The target was a bacterial PIN domain nuclease: MKLLLDTHAALWWVSGDDRFGATAERLVLDADAQVLLSAVVMWEVTVKQALGKLTVPPNWSQTLLSGGAHELPITLRHAAKVGDLPEHHRDPFDRLLVAQALTEDATVLSRDPALQAYGAAVAW

The starting antibody Fv, with heavy (HC) and light (LC) chains each numbered sequentially, was: VH: QVQLQESGPGLVKPSQTLSLTCSFSGFSLLNYLLAVGWIRQPSGKGLEWLAHINKDDNKYYNPSLKSRLTISKDTSKNQVSLKITSVTAADTAVYFCARITILLLSIDSWGQGTLVTVSS VL: DIQMTQSTSSLSASVGDRVTITCRASQSIDHSLNWYQQKPGKAVKLLIYWDSTLHSGVPSRFSGSGSGTDYTLTISSLQQEDFATYFCQQGYSLPITFGQGTKLEIK

Computed backbone of the complex, before any changes:
Amino acid sequence: MKLLLDTHAALWWVSGDDRFGATAERLVLDADAQVLLSAVVMWEVTVKQALGKLTVPPNWSQTLLSGGAHELPITLRHAAKVGDLPEHHRDPFDRLLVAQALTEDATVLSRDPALQAYGAAVAW
Amino acid sequence: QVQLQESGPGLVKPSQTLSLTCSFSGFSLLNYLLAVGWIRQPSGKGLEWLAHINKDDNKYYNPSLKSRLTISKDTSKNQVSLKITSVTAADTAVYFCARITILLLSIDSWGQGTLVTVSS
Amino acid sequence: DIQMTQSTSSLSASVGDRVTITCRASQSIDHSLNWYQQKPGKAVKLLIYWDSTLHSGVPSRFSGSGSGTDYTLTISSLQQEDFATYFCQQGYSLPITFGQGTKLEIK
Repeated sequence: MKLLLDTHAALWWVSGDDRFGATAERLVLDADAQVLLSAVVMWEVTVKQALGKLTVPPNWSQTLLSGGAHELPITLRHAAKVGDLPEHHRDPFDRLLVAQALTEDATVLSRDPALQAYGAAVAW
Repeated sequence: QVQLQESGPGLVKPSQTLSLTCSFSGFSLLNYLLAVGWIRQPSGKGLEWLAHINKDDNKYYNPSLKSRLTISKDTSKNQVSLKITSVTAADTAVYFCARITILLLSIDSWGQGTLVTVSS
Repeated sequence: DIQMTQSTSSLSASVGDRVTITCRASQSIDHSLNWYQQKPGKAVKLLIYWDSTLHSGVPSRFSGSGSGTDYTLTISSLQQEDFATYFCQQGYSLPITFGQGTKLEIK
């Protein structure tokens, strides 16, 4: 099962925050799980840090990758897929993350079930 | 729910080896973002980190005691053990098992602690 | 090694008081500061991690702040259950090191 972390899921998990709940933990620890860390998540963190809206510890992404998460780059196919999503005034990071999930046949690991409105599978 | 329980000898004679075992539940060391380790509190002193171990068997030791410390794990039993060799009265302390986050080095769960006294 | 100093070993306050406990690192630790509460006969509890993030279940009267070498724990309105010893700890680098503790006594 391919699991695509949203930004909160990535940061809560790597920080040991218990808002990353027991169900999410069981999913990422499953032997058949392939955990994906999208470049979209890094981009969202970088933008929010520059705006003063987020402070994160250094090395958070390297910690996830070193433990077996796989980097998911943004491709032209991912970017083009955004155009197929329903028109909403929504966070561009969410839209691209969902486009990647649909393209890669991945389940978004997110506490926000609203991402299902775009047709993505969502787990939490 | 996360729980950690220490088991130790209570009393150890000088120059012997102190052995401690932590049994934990509510999480797994298969989670590569977590470690389990040991912190002690000597009487009249503050807290001292001793060692921790993660999923990949990476072991980290307090340099001041490194030559005397051995940490090991049994992932299938959810247990982590610590040995301290050549103990002296200075090793008399309450010993805590602790869950440590790899990224932040925060200790988000502690056992109740077990007192170990080093005395002839 | 990074030395952590809590200059006040003991302080007394009354229920309802605003209490501030300070912690100083021997070098800059870039918000990598955690706070713990220790009560006799009870497990040590994480209160705050990464300078200012409340751990789950910690009352909102607790807050953390600081930067560089200087960090504070604040209890905005002291409650009877807040009688305890408070430790700071840096998570910037190994070895993990703690302050000596500040014992908070309620009058």

All structures and binding outcomes here were predicted by a model, not measured.

The first variant, LC p.His55Met in CDR-L2, was computed to be favorable and became the incumbent. Histidine had grazed target Asp18, and methionine only brushed Gly16 and Asp18. The benefit may have arisen elsewhere: the LC Leu54 backbone gained a hydrogen bond to target Arg19, while HC Leu33 and HC Leu103 reached target Thr63 and Asn59, respectively.

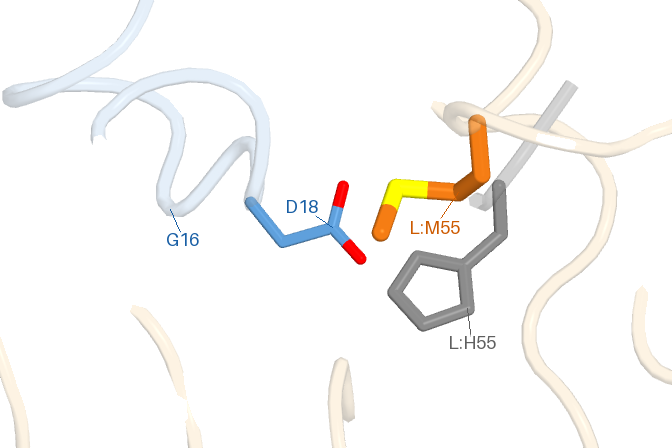
LC p.His55Met beside target Gly16 and Asp18, with the old side chain gray, the new one orange and target residues blue. Throughout, dashed lines are the polar contacts of just the one model drawn; the text counts only contacts that most of the models share.

Next door, LC p.Ser56Trp made binding less likely, by the model. Tryptophan lay against target Arg19 as serine had, but the LC Leu54 hydrogen bond and the contact between HC Leu33 and target Thr63 disappeared. The bulky ring may have displaced the neighboring backbone.

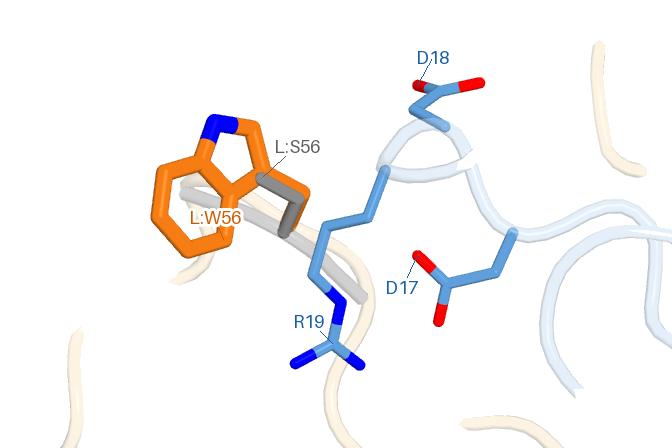
LC p.Ser56Trp with target Asp17, Asp18 and Arg19.

The framework mutation LC p.Tyr49Arg was computed to be strongly unfavorable. Tyrosine had rested against target Ser15 and Asp17, hydrogen-bonding to the latter. Although arginine can pair with aspartate, this variant could not be placed reliably, suggesting that charge was no substitute for the ring and its hydroxyl.

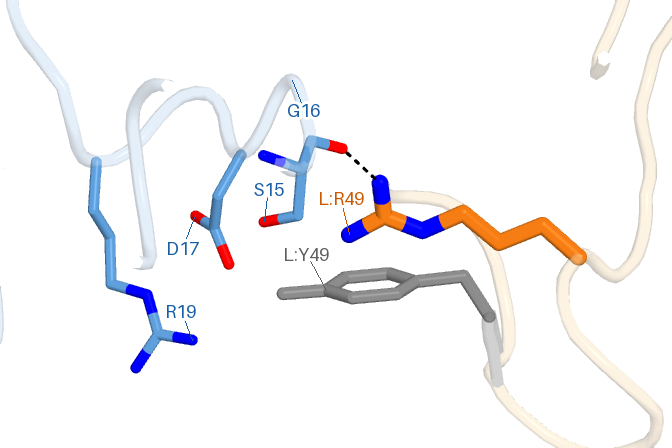
LC p.Tyr49Arg with target Ser15, Gly16, Asp17 and Arg19.

With HC p.Leu33Phe in CDR-H1, the model judged binding more likely, and the mutation was carried forward. Phenylalanine kept leucine's contacts with target Trp13, Val14, Thr63 and Leu64 and extended to Gly67. Fuller coverage of this largely nonpolar helical surface probably outweighed the packing lost elsewhere, including that of HC Leu104 and LC Tyr49 on target Ser15.

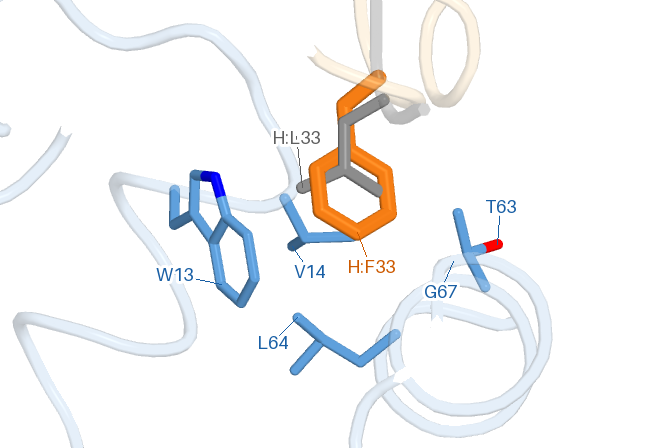
HC p.Leu33Phe with target Trp13, Val14, Thr63, Leu64 and Gly67.

The adjacent HC p.Tyr32His was computed to be unfavorable against this new incumbent. Tyrosine had covered target Ser66 and Gly67, whereas histidine met only Gly67. The smaller, more polar ring apparently spanned this stretch of helix less well.

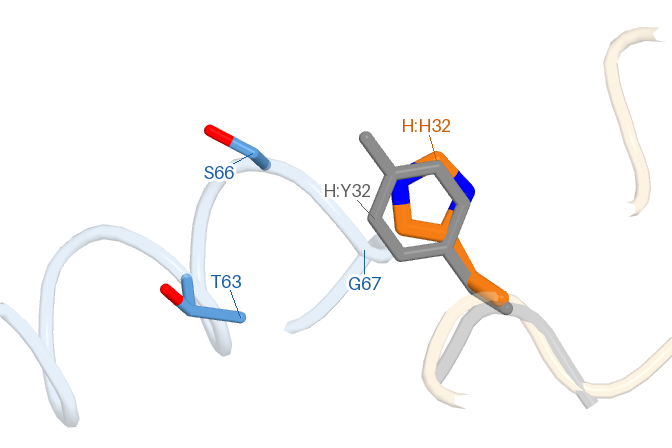
HC p.Tyr32His with target Thr63, Ser66 and Gly67.

In CDR-H3, HC p.Leu103Asp left the antibody far less likely to bind, by the model. Leucine had nestled among target Val14, Ser15, Pro57, Asn59, Trp60 and Thr63; aspartate yielded no dependable complex. Stripping water from a carboxylate, with no positive partner among these residues, was presumably too costly.

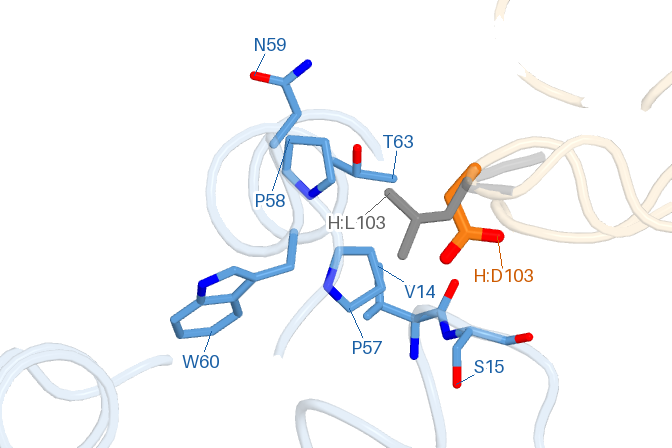
HC p.Leu103Asp, laid onto the incumbent's pose, with target Val14, Pro57, Trp60 and Thr63.

At the same position, HC p.Leu103Val was computed to be highly unfavorable too. Valine retained only target Val14 and Thr63, and HC Leu104 lost its hold on target Pro57. Nonpolar character alone thus seemed insufficient without leucine's reach.

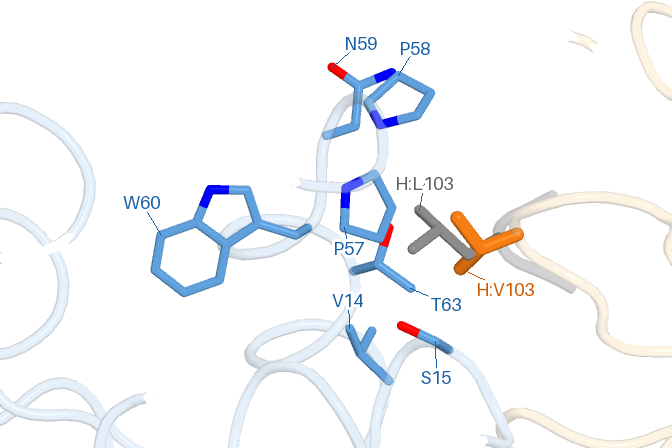
HC p.Leu103Val with target Val14, Pro57, Trp60 and Thr63.

The model found HC p.Thr101His, also in CDR-H3, much less likely to bind than the incumbent. Threonine had only skimmed target Ser15, while histidine pressed against Ser15 and Gly16 and hydrogen-bonded to the backbone of Val14 and Gly16. HC Leu103 lost its contact with target Ser15, but the contacts did not explain so large a decline.

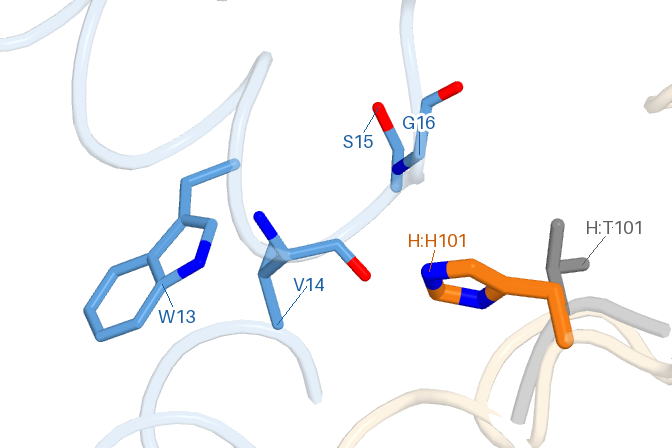
HC p.Thr101His with target Trp13, Val14, Ser15 and Gly16.

Back in CDR-H1, HC p.Asn31Ile was computed to be unfavorable. Asparagine's hydrogen bond to target Glu25 gave way to packing against Glu25 and Leu29. A hydrocarbon side chain cannot donate a hydrogen bond, and the added packing apparently did not repay the loss.

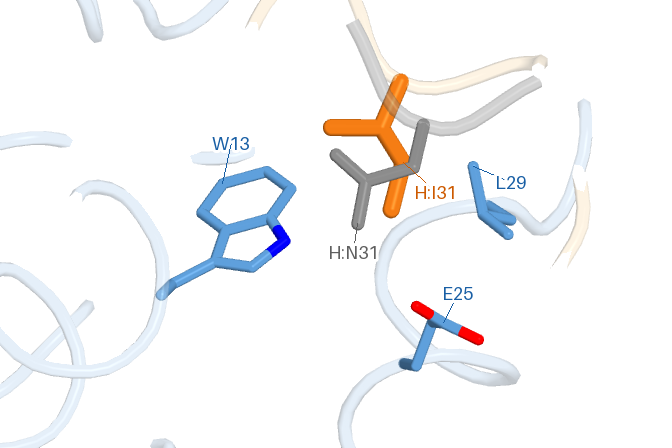
HC p.Asn31Ile with target Trp13, Glu25 and Leu29.

For HC p.Phe33Asp, the computed effect was severely unfavorable. The ring that had bridged the target helices bearing Trp13 and Leu64 was gone, and no trustworthy binding arrangement emerged. A short, charged side chain was probably ill suited to that hydrophobic surface.

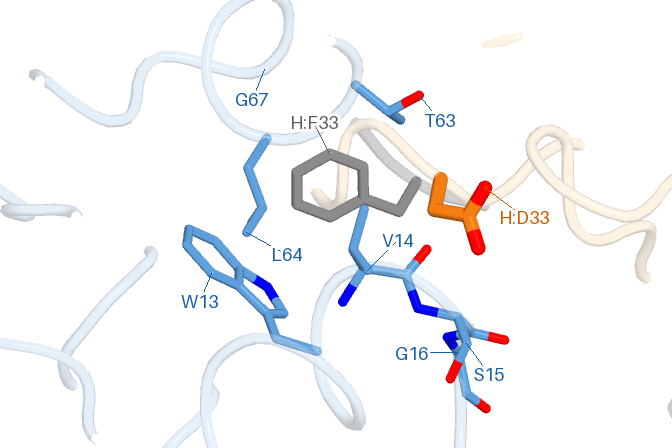
HC p.Phe33Asp, laid onto the incumbent's pose, with target Trp13, Val14, Thr63 and Leu64.

The CDR-H1 variant HC p.Leu30Phe was less likely to bind, by the model. Old and new side chains alike made only glancing contact with target Leu29, so the contacts offered no explanation.

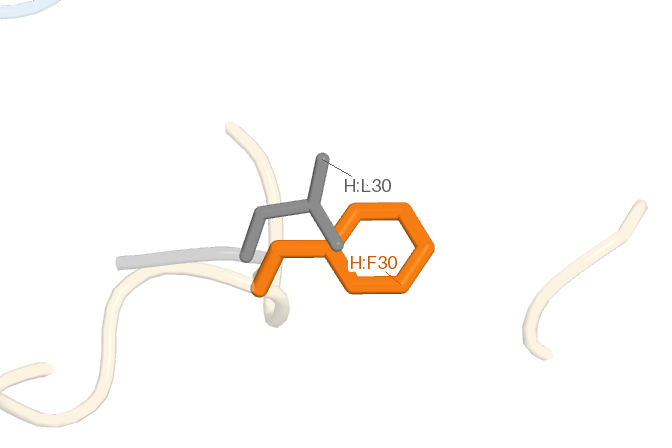
HC p.Leu30Phe, with no target residue close enough to be drawn.

HC p.Phe33Tyr was computed to be unfavorable. Tyrosine preserved phenylalanine's contacts and added a hydrogen bond to the backbone of target Leu64, while HC Leu103 slipped off target Ser15. The new bond may not have covered the cost of desolvating a hydroxyl in nonpolar surroundings.

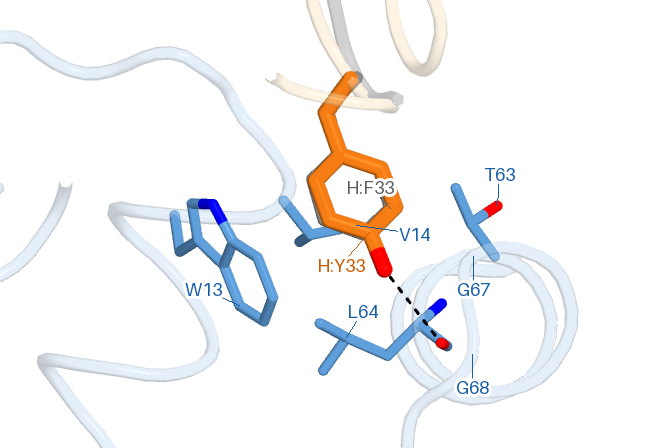
HC p.Phe33Tyr with target Trp13, Val14, Thr63, Leu64, Gly67 and Gly68.

With HC p.Phe33Pro, modelled binding was again less likely. Proline held on to target Trp13 and Val14 but lost Thr63, Leu64 and Gly67, seemingly too compact to bridge the helices. New contacts from HC Asn31, including a hydrogen bond to target Trp13, did not compensate.

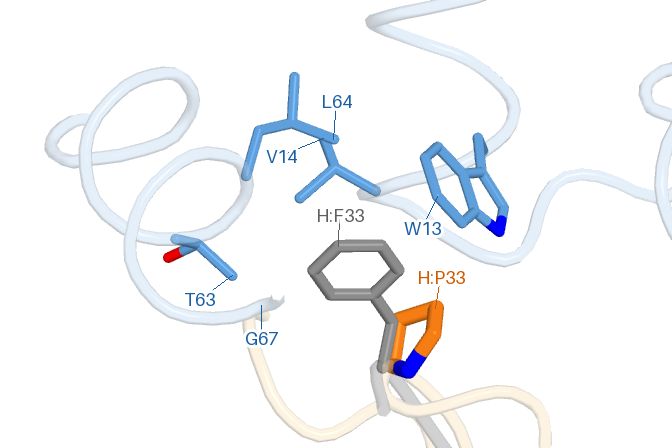
HC p.Phe33Pro with target Trp13, Val14, Thr63, Leu64 and Gly67.

The CDR-H3 mutation HC p.Asp108Ser was computed to be favorable and was kept. Neither side chain did more than graze target Gly16. However, LC Tyr49 gained packing against target Ser15 and Asp17, and HC Leu104 replaced HC Leu103 against that serine. Removing a negative charge may also have eased repulsion from target Asp17 and Asp18.

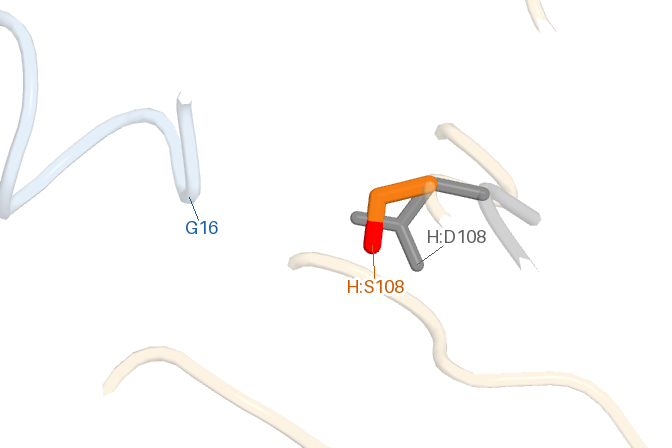
HC p.Asp108Ser with target Gly16.

The best design combined LC p.His55Met, HC p.Leu33Phe and HC p.Asp108Ser, and by the model it was far more likely to bind than the start. Its sequence was: VH: QVQLQESGPGLVKPSQTLSLTCSFSGFSLLNYFLAVGWIRQPSGKGLEWLAHINKDDNKYYNPSLKSRLTISKDTSKNQVSLKITSVTAADTAVYFCARITILLLSISSWGQGTLVTVSS VL: DIQMTQSTSSLSASVGDRVTITCRASQSIDHSLNWYQQKPGKAVKLLIYWDSTLMSGVPSRFSGSGSGTDYTLTISSLQQEDFATYFCQQGYSLPITFGQGTKLEIK

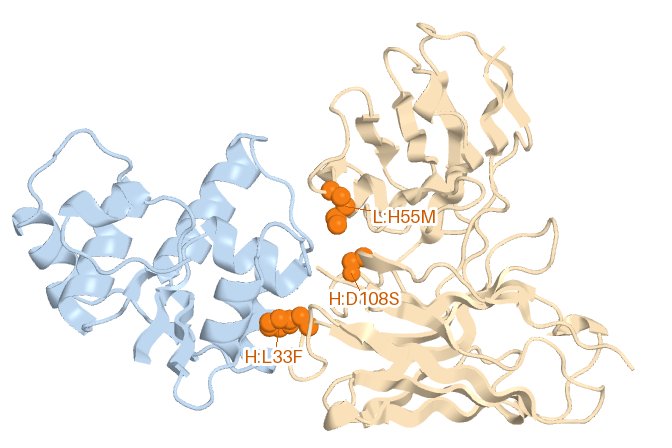
The final complex, with the target pale blue, the binder pale orange and the side chains that differ from the start as orange spheres.

The predictions favored a hydrophobic center: phenylalanine at HC 33 across target Trp13, Val14 and Leu64, and leucine at HC 103 reaching target Pro57 and Trp60. In the confidently modelled final complex, HC Tyr32, HC Leu104 and LC Trp50 extended this packing. Polar residues met the target's acidic ones, with hydrogen bonds from HC Asn31 to Glu25 and LC Tyr49 to Asp17, and a salt bridge from HC Arg99 to Asp18. Along the target segment from Ser15 to Arg19, the model preferred methionine at LC 55 and small, neutral side chains at HC 101, HC 108 and LC 56. It disfavored charge, added polarity or shortened reach in the center, arginine at LC 49, loss of the hydrogen bond at HC 31, and bulky rings at HC 30, HC 101 or LC 56.